# Editing an antibody Fv against an ACT domain-containing protein

The surface this antibody covers, on an ACT domain-containing protein from Oscillospiraceae, is strongly acidic. It combines a helical stretch rich in glutamate and aspartate with a C-terminal loop, where more carboxylates lead into a short hydrophobic tail. All structures and binding effects here are computed estimates, untested by experiment.

Target sequence: MKFRLTIDIDELNYAQAIRAILPFVKKEDIPLPEMVLSAAESPGVLENFLKFIPREKQDELILKTFDKNKVRIIAKAHRTAAKYGVDMKISDVSLEERTDDVIVY

Starting Fv: VH: EVKLVESGGGLVQPGGSLTLSCATSGFSVKLRNLYWVRQTPEKRLEWVAYIRRGKGNKYYSDAVKGRFTISRDNAKNTLFLQMSRLKSEDTAVYYCARTRDSPLDYWGQGTSVTVSS VL: DVVMTQTPLSLPVSLGDQASISCRSSQSLLNSRGNNLLHWYLQKPGQSPKLLIYKASNRASGVPDRFSGSGSGTDFTLKISRVEAEDLGVYFCSQNIQTPRVTFGGGTKLEIK

The two are predicted to dock like this:
């Protein structure tokens, strides 16, 4: 049997999410200045820089960063599952804005 | 700053064809659901065509299904409406608009299409 | 299709008056997540429509607090507490409970007496 897991996220802290993925992605795959990313472990650096970016662009940054790093995210998910004794094959992951404009047949 | 600008409208004869363009900036067309909406000479607003974010599944109102094609070029950040077999009933101002969650939160300025013999 | 009925068709006012516009739908606009998918747009003379109120009661960015939306299900109201010259134009309600299908009300023209 093949499965689909859907996770609804109501709030996401973008600075925390970026900081969390930095150890296993390439900095060039995150559309932020290298100087900001190099200092990202310092409290407030990412948060303060993101404040200068329009919210529309922050939202796009998160979506694009996730999409660009899908392979590394899947690999991390496999490693994490293996730590708990679970063997699985993930064929895809996606992050998208949850909206009320849902297609009706 | 989010911006949409339509172009390509004009005067055409019944049965003719026309392609509208919608140049966008301030957001990525791949990441948003997008509409063409038209306003008739009587000022009524009607949806025309819709393209989903991501894979770009396409949908059409019954009035235009089979005659119009919505498309986009993600690299150029541009939305298109190819119109064929135009009828006098297609005379309208055509807007491109994007959705954010549910409403149409940004509209272009419109491009006028007149179908007259 | 969901039919949207706006009243009145024309609403003459003096500046500073209160204004009230009604929108009724042939079907409930309340979705399974508890949101009313009813939106209000203002089209000023010579301009394209602009989002004013979304999901019945939420003001879009930059919309003055003299605009308020209310209602649920099938009956919705837009109120303007003190009409200003910049508020003149045609108001449209719309629904998208059956995405991609969107239907609009016939419009209400707000104009000076």
């Amino acid at each position: 049997m093949k499965f689909r897991l859907t996770i609804d996220i109501d709030e996401l802290n973008y600075a925390q999410a970026i900081r969390a993925i930095l150890p296993f992605v390439k900095k060039e795959d995150i559309p932020l200045p290298e100087m900001v990313l190099s200092a990202a472990e310092s409290p407030g650096v990412l948060e303060n820089f993101l404040k200068f970016i329009p919210r529309e662009k922050q939202d796009e940054l998160i979506l694009k960063t996730f999409d660009k790093n899908k392979v590394r995210i899947i690999a991390k998910a496999h490693r994490t599952a293996a730590k708990y004794g679970v063997d699985m094959k993930i064929s895809d992951v996606s992050l998208e804005e949850r909206t009320d404009d849902v297609i009706v047949y | 700053e989010v911006k949409l600008v339509e172009s390509g409208g004009g005067l055409v004869q019944p049965g003719g064809s026309l392609t509208l363009s919608c140049a966008t900036s301030g957001f990525s067309v791949k990441l948003r659901n997008l509409y063409w909406v038209r306003q008739t000479p009587e000022k009524r607003l009607e949806w025309v065509a819709y393209i989903r974010r991501g894979k770009g599944n396409k949908y059409y109102s019954d009035a235009v299904k089979g005659r119009f094609t919505i498309s986009r070029d993600n690299a150029k950040n541009t939305l298109f409406l190819q119109m064929s077999r135009l009828k006098s009933e297609d005379t309208a101002v055509y807007y491109c608009a994007r959705t954010r969650d549910s409403p149409l939160d940004y509209w272009g300025q419109g491009t006028s299409v007149t179908v007259s013999s | 299709d969901v039919v949207m009925t706006q009243t009145p068709l024309s609403l003459p006012v003096s500046l500073g008056d209160q204004a009230s516009i009604s929108c009724r739908s042939s079907q409930s606009l309340l979705n399974s997540r508890g949101n009313n998918l009813l939106h209000w747009y203002l089209q000023k003379p010579g301009q394209s429509p602009k989002l004013l109120i979304y999901k019945a009661s939420n003001r879009a960015s930059g919309v003055p607090d003299r605009f308020s939306g209310s209602g649920s299900g099938t009956d919705f109201t837009l109120k303007i507490s003190r009409v200003e010259a910049e508020d003149l134009g045609v108001y449209f309600c719309s629904q998208n409970i059956q995405t991609p299908r969107v239907t609009f009300g016939g419009g209400t023209k707000l104009e000076i007496k």

Numbering runs sequentially along each chain and follows no antibody scheme. At the start, heavy-chain CDR-H1 and CDR-H3 meet target E56, D59 and E60 on the helix. CDR-H2, part of CDR-H3 and the light chain follow the target loop from E96 to V104.

## Mutant 1: heavy-chain G26P + R100K

With heavy-chain G26P + R100K, the Fv is predicted to bind far more weakly than the starting design. Heavy-chain R100 forms salt bridges with target E56 and D59, while heavy-chain G26 just grazes the helix. The mutant cannot be placed reliably, so its contacts are unknown. Lysine may replace arginine's broad charged group poorly, or proline may distort CDR-H1.

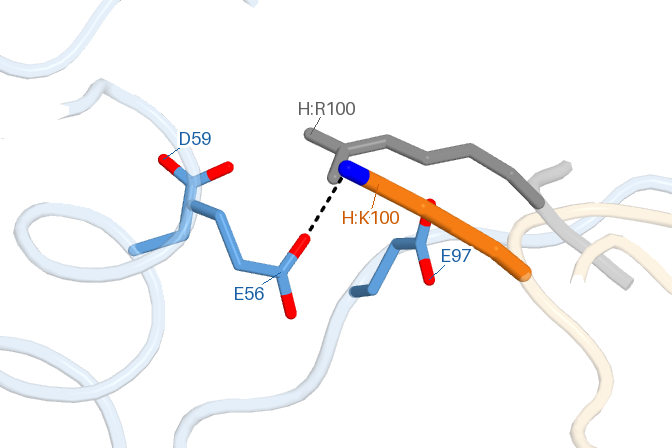
Heavy-chain R100K near target E56, D59 and E97, with the old side chain gray, the new one orange and target residues blue. Each close-up shows one of several predicted models, with close polar atoms joined by dashes; the text follows the consensus of the predictions, so the two can differ.

## Mutant 2: heavy-chain K55N + light-chain N35T

The modeled interface after heavy-chain K55N + light-chain N35T is more stable, and both edits carry forward. Light-chain position 35 trades a hydrogen bond to target D100 for packing against it. Heavy-chain position 55 has no lasting contact either way. Elsewhere, heavy-chain K30 and L31 reach target D67, while heavy-chain R32 loses its salt bridge to target E56. These contacts do not clearly explain the gain.

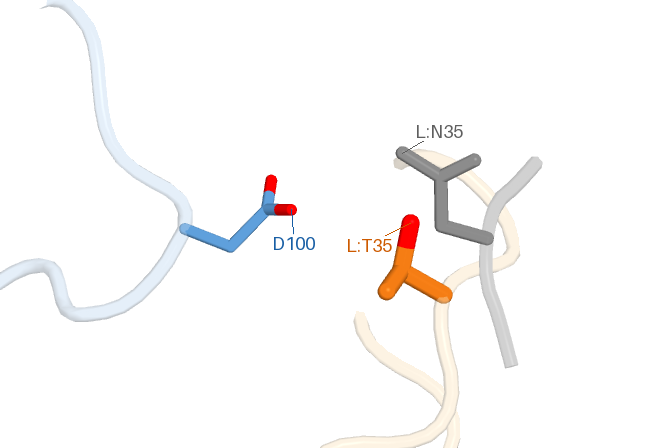
Light-chain N35T beside target D100.

## Mutant 3: heavy-chain R53Q + R100Y

Heavy-chain R53Q + R100Y gives a better predicted binder and becomes the best design so far. Glutamine gives up the salt bridge to target E96 but still rests against it and hydrogen-bonds to the target E97 backbone. Tyrosine replaces salt bridges to target E56, D59 and E97 with packing against E56 and D59 and a hydrogen bond to D59. Fit may matter more than charge here, though neither edit is tested alone.

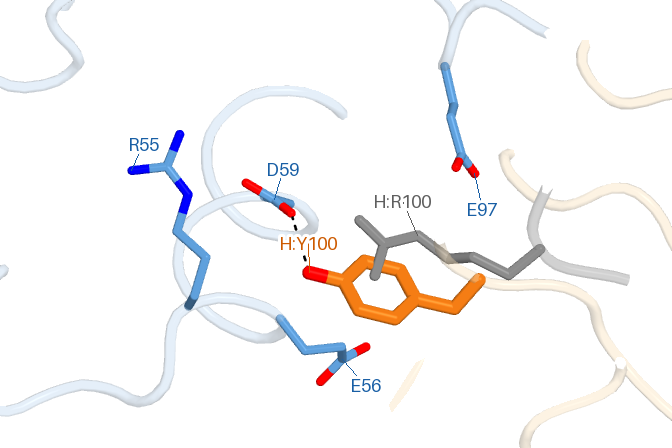
Heavy-chain R100Y among target R55, E56, D59 and E97.

## Mutant 4: light-chain R33Q + T99F

With light-chain R33Q + T99F, predicted binding is weaker than in the best design so far. Glutamine loses the arginine's salt bridge to target D100. Phenylalanine lies against target D101, giving up threonine's packing with target I103 and its backbone hydrogen bond with target V104. The bulky ring may push the backbones apart.

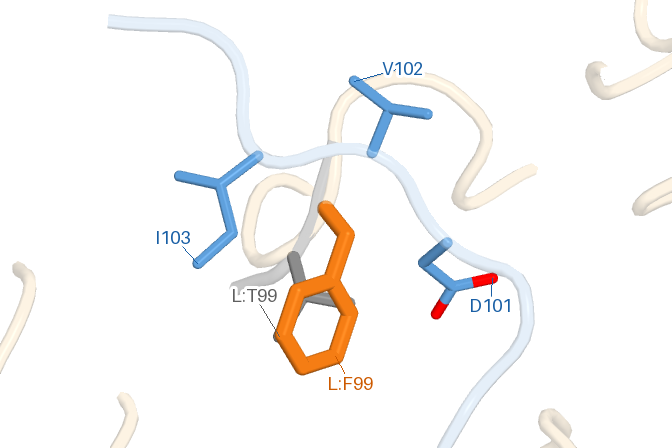
Light-chain T99F near target D101, V102 and I103.

## Mutant 5: heavy-chain F27Y + light-chain T99W + R101L

After heavy-chain F27Y + light-chain T99W + R101L, the interface is predicted to be much less stable. Either ring at heavy-chain position 27 only brushes target E60. Tryptophan loses the backbone bond to target V104, as phenylalanine does, and leucine loses arginine's contacts with target V104 and Y105. CDR-L3 seems to hold the tail poorly with a large ring at position 99.

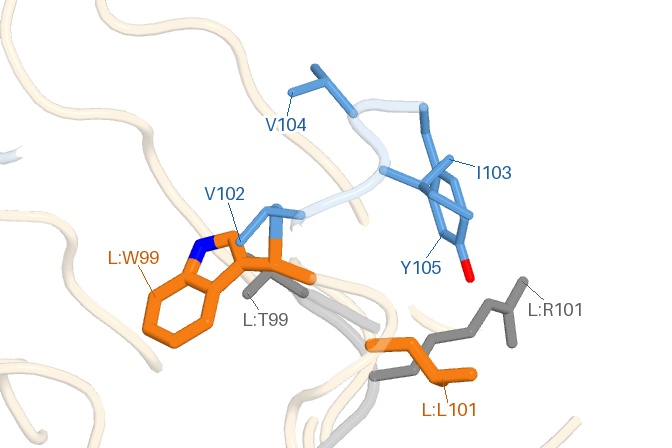
Light-chain T99W + R101L along target V102, I103, V104 and Y105.

## Mutant 6: heavy-chain G54N + D105Q + Y106K

Heavy-chain G54N + D105Q + Y106K is expected to improve binding, and all these edits join the best design so far. Where glycine hardly reaches the target, asparagine fits against target S94 and E96 and hydrogen-bonds to E96. Glutamine gains a hydrogen bond to target E56 that aspartate lacks. Heavy-chain position 106 makes no regular contact before or after. Amides can donate hydrogen bonds to carboxylates, and the more positive net charge may also help.

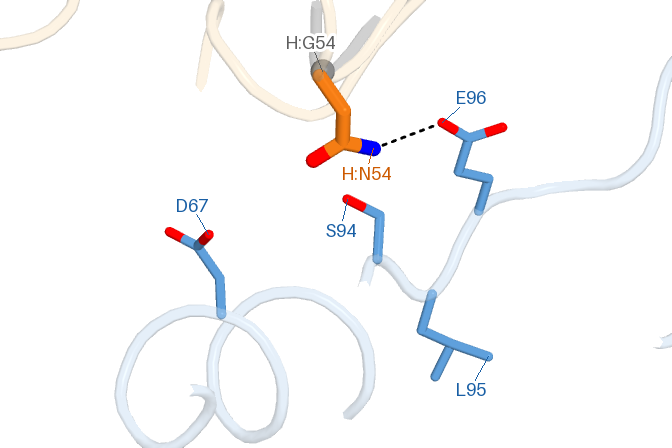
Heavy-chain G54N with target D67, S94, L95 and E96.

## Mutant 7: heavy-chain K30Q + Y100H

With heavy-chain K30Q + Y100H, computed binding is far weaker than in the best design so far. Glutamine loses lysine's salt bridge to target D67. Histidine hydrogen-bonds to target E97 in place of tyrosine's contacts with target E56 and D59, and heavy-chain Q105 also lets go of target E56. Together these changes probably loosen the hold on the helix.

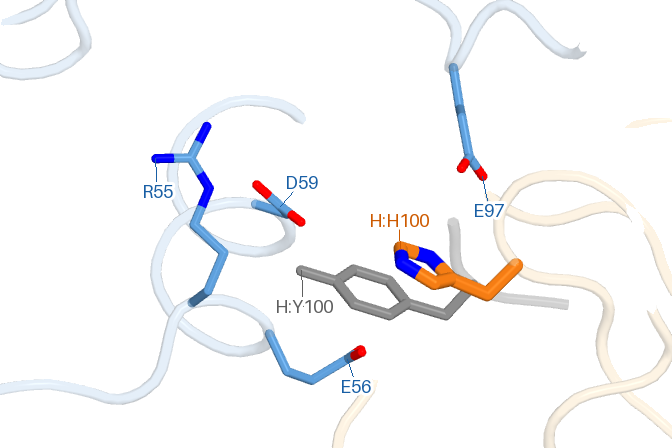
Heavy-chain Y100H among target R55, E56, D59 and E97.

## Mutant 8: heavy-chain L31P + R98E

The interface after heavy-chain L31P + R98E is predicted to be far less stable, and no dependable binding geometry emerges. The leucine normally nestles against target L63, K64 and D67, and the arginine pairs with target E56. Proline could disturb CDR-H1, while glutamate would set one acid against another.

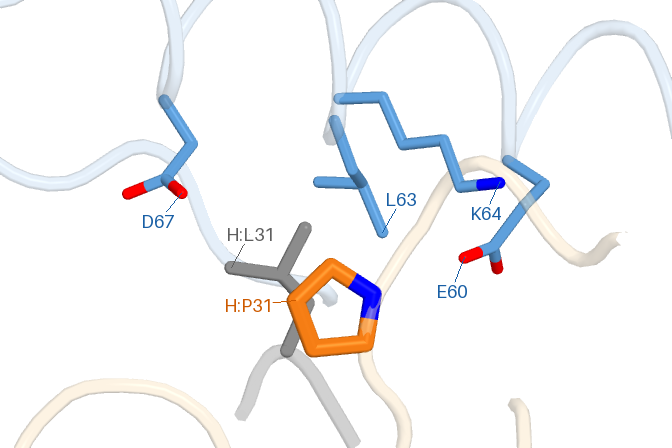
Heavy-chain L31P, overlaid on the earlier design's pose, with target E60, L63, K64 and D67.

## Mutant 9: heavy-chain K30Y + L31Y + P103A

Heavy-chain K30Y + L31Y + P103A makes a much worse predicted binder. Heavy-chain Y31 keeps leucine's packing partners and adds a hydrogen bond to target D67, but heavy-chain Y30 loses the salt bridge there. Heavy-chain position 103 stays off the target, and heavy-chain N54 loses its hydrogen bond to target E96. The added bond apparently cannot offset the losses.

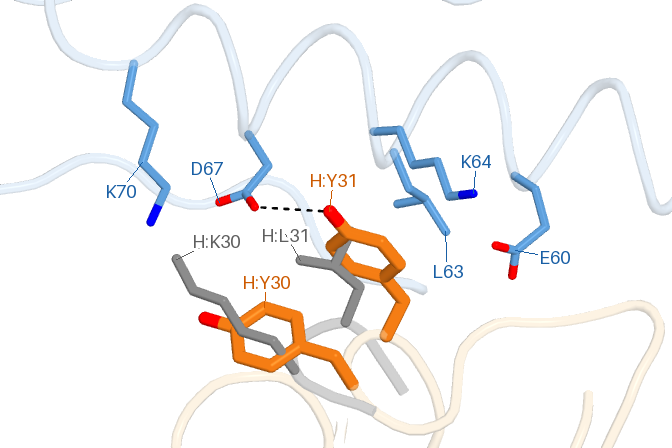
Heavy-chain K30Y + L31Y facing target E60, L63, K64, D67 and K70.

## Mutant 10: heavy-chain N33P + R52H

With heavy-chain N33P + R52H, the Fv is expected to bind much more weakly than the best design so far. The shorter, mostly neutral histidine loses arginine's salt bridge to target E96, and proline removes a faint contact with target T99. Heavy-chain Q53 and N54 also lose contacts with target E97 and E96, suggesting a wider loosening of CDR-H2.

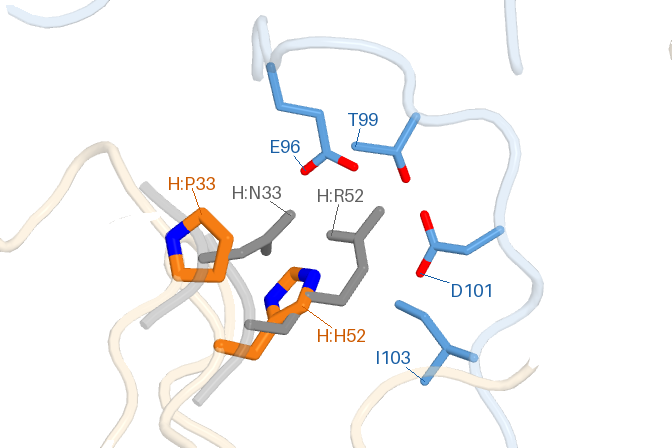
Heavy-chain N33P + R52H near target E96, T99, D101 and I103.

## Mutant 11: heavy-chain Q105R + light-chain R33K + R101A

After heavy-chain Q105R + light-chain R33K + R101A, the modeled interface is less stable. Heavy-chain R105 loses the hydrogen bond to target E56. Light-chain K33 loses the salt bridge to target D8 yet stays near the like-charged target R98, and alanine drops a marginal contact with target Y105. Positive charge seems useful only where it reaches a partner.

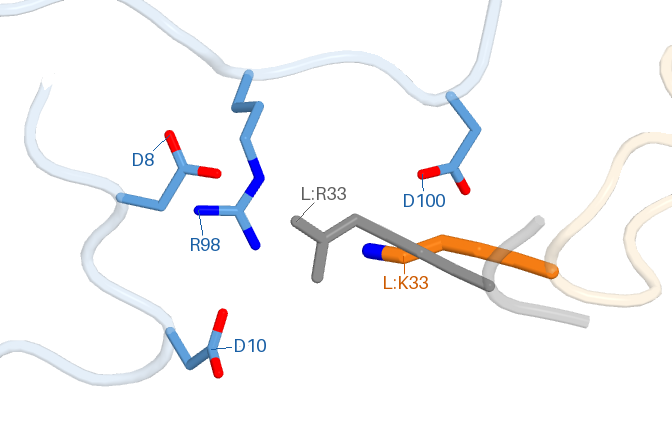
Light-chain R33K with target D8, D10, R98 and D100.

## Mutant 12: heavy-chain L31N + R98P

Heavy-chain L31N + R98P is predicted to be a far worse binder, with no trustworthy placement on the target. Asparagine puts a polar group where leucine meets target L63, K64 and D67, and proline cannot keep the salt bridge to target E56. As in mutant 8, these positions change together, so their effects cannot be separated.

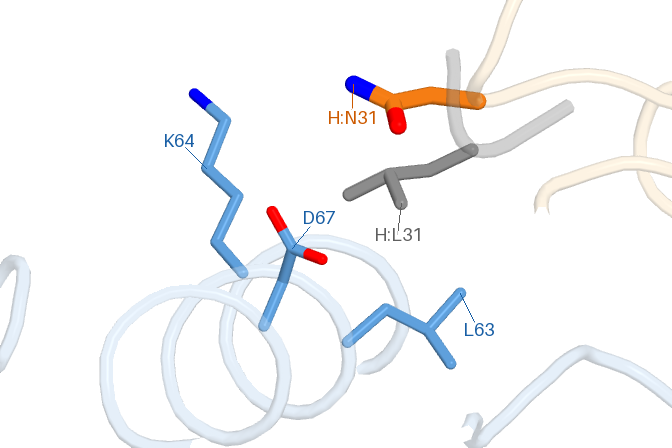
Heavy-chain L31N with target L63, K64 and D67.

## Mutant 13: heavy-chain Y50D + Q105F

With heavy-chain Y50D + Q105F, predicted binding is far weaker than in the best design so far. Phenylalanine cannot supply glutamine's hydrogen bond to target E56. The Fv shifts on the target, and heavy-chain R52 loses its salt bridge to target E96. Neither residue at heavy-chain position 50 keeps a target contact, so any effect there is probably indirect.

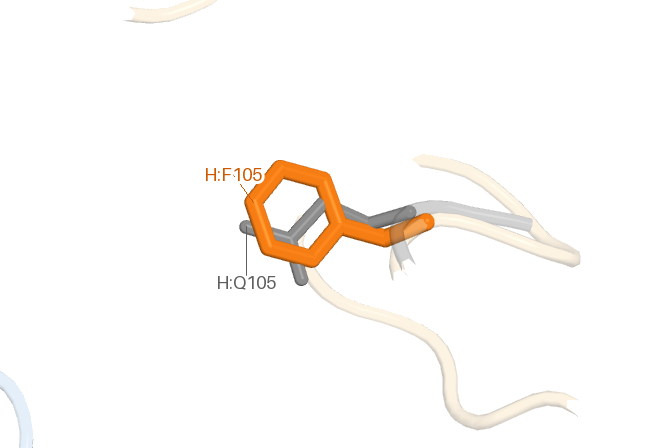
Heavy-chain Q105F, with the old binder overlaid on the new pose and no target residue close enough to draw.

## Mutant 14: heavy-chain K30Y + S102T

The interface after heavy-chain K30Y + S102T is computed to be less stable. Tyrosine still leans on target D67 but cannot form lysine's salt bridge. Threonine loses serine's slight contact with target E97, and heavy-chain Q105 releases target E56. As in mutants 7 and 9, losing the lysine's charge may contribute.

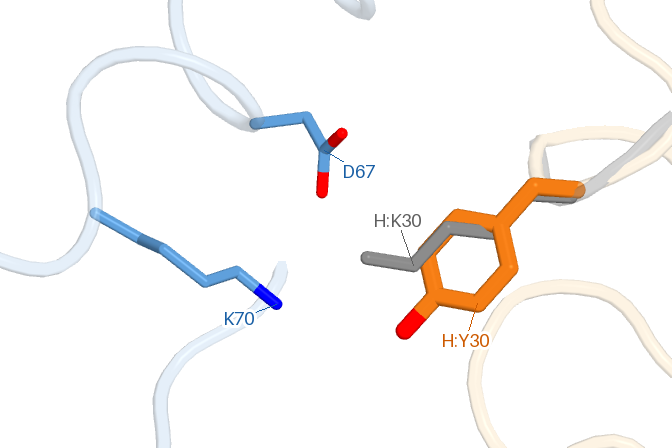
Heavy-chain K30Y beside target D67 and K70.

## Mutant 15: heavy-chain L31I + Y100R + D101G

Heavy-chain L31I + Y100R + D101G is expected to be a much worse binder. Isoleucine keeps leucine's partners. Arginine still lies against target E56 and swaps tyrosine's packing and hydrogen bond at target D59 for a salt bridge. Glycine keeps the backbone hydrogen bond to target E97 while removing a like charge. These local contacts do not explain the drop, although heavy-chain S28 and light-chain R33 lose their bonds to target E60 and D8, respectively.

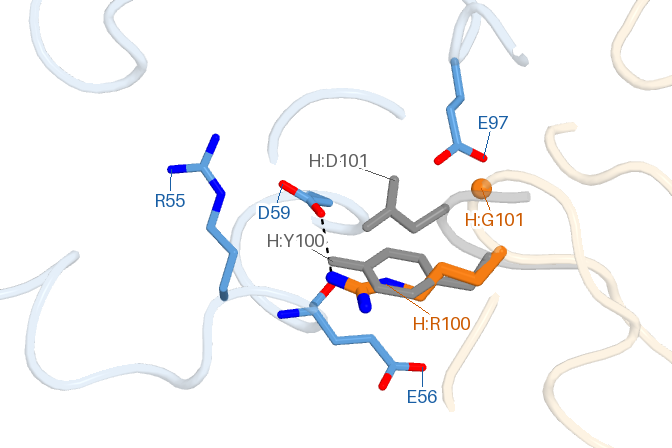
Heavy-chain Y100R + D101G among target R55, E56, D59 and E97.

## Mutant 16: heavy-chain Q53D + N54S + Y100F

With heavy-chain Q53D + N54S + Y100F, modeled binding is far weaker than in the best design so far, and the arrangement of the complex is uncertain. Judging from the old contacts, aspartate would bring negative charge beside target E96, serine may not reach that residue as asparagine does, and phenylalanine lacks a hydroxyl to offer target D59.

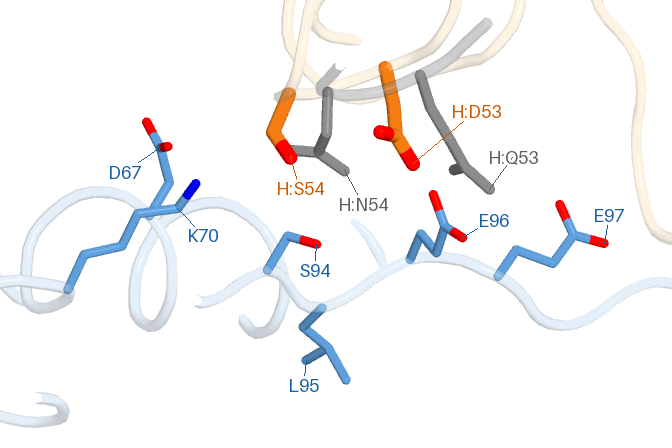
Heavy-chain Q53D + N54S with target D67, K70, S94, L95, E96 and E97.

## The resulting design

The best design overall is mutant 6, predicted to bind far better than the start. It carries heavy-chain R53Q + G54N + K55N + R100Y + D105Q + Y106K and light-chain N35T.

Final Fv: VH: EVKLVESGGGLVQPGGSLTLSCATSGFSVKLRNLYWVRQTPEKRLEWVAYIRQNNGNKYYSDAVKGRFTISRDNAKNTLFLQMSRLKSEDTAVYYCARTYDSPLQKWGQGTSVTVSS VL: DVVMTQTPLSLPVSLGDQASISCRSSQSLLNSRGTNLLHWYLQKPGQSPKLLIYKASNRASGVPDRFSGSGSGTDFTLKISRVEAEDLGVYFCSQNIQTPRVTFGGGTKLEIK

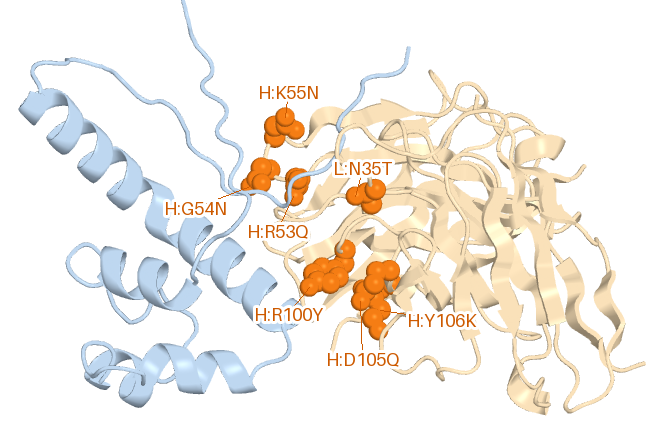
The whole final complex, with the target pale blue, the binder pale orange and side chains that differ from the start as orange spheres.

## What this target wants from a binder

The predictions favor an interface carried mainly by the heavy chain, mixing well-placed cations with neutral hydrogen-bond donors. The final interface is modeled with confidence, but every mutant combines edits, so single-position preferences remain inferences.

Along the helix, they favor heavy-chain Y100 against target E56 and D59, with heavy-chain R98 and Q105 also engaging E56. Heavy-chain F27, S28 and R32 meet target E60, heavy-chain K30 pairs with target D67, and heavy-chain L31 supplies aliphatic packing around target L63 and K64.

On the loop, they favor heavy-chain R52 as the charged partner of target E96, supported by amides at heavy-chain positions 53 and 54. Heavy-chain R32 also pairs with target E97, and light-chain R33 with target D8.

The predictions disfavor new acids facing target carboxylates, prolines at the tested CDR-H1 and CDR-H3 positions, large rings at light-chain position 99, and removal of the donors at heavy-chain positions 100 and 105. Acidic as this surface is, the favored design has tyrosine and glutamine at those last positions, and mutants that put arginine there are predicted to bind less well.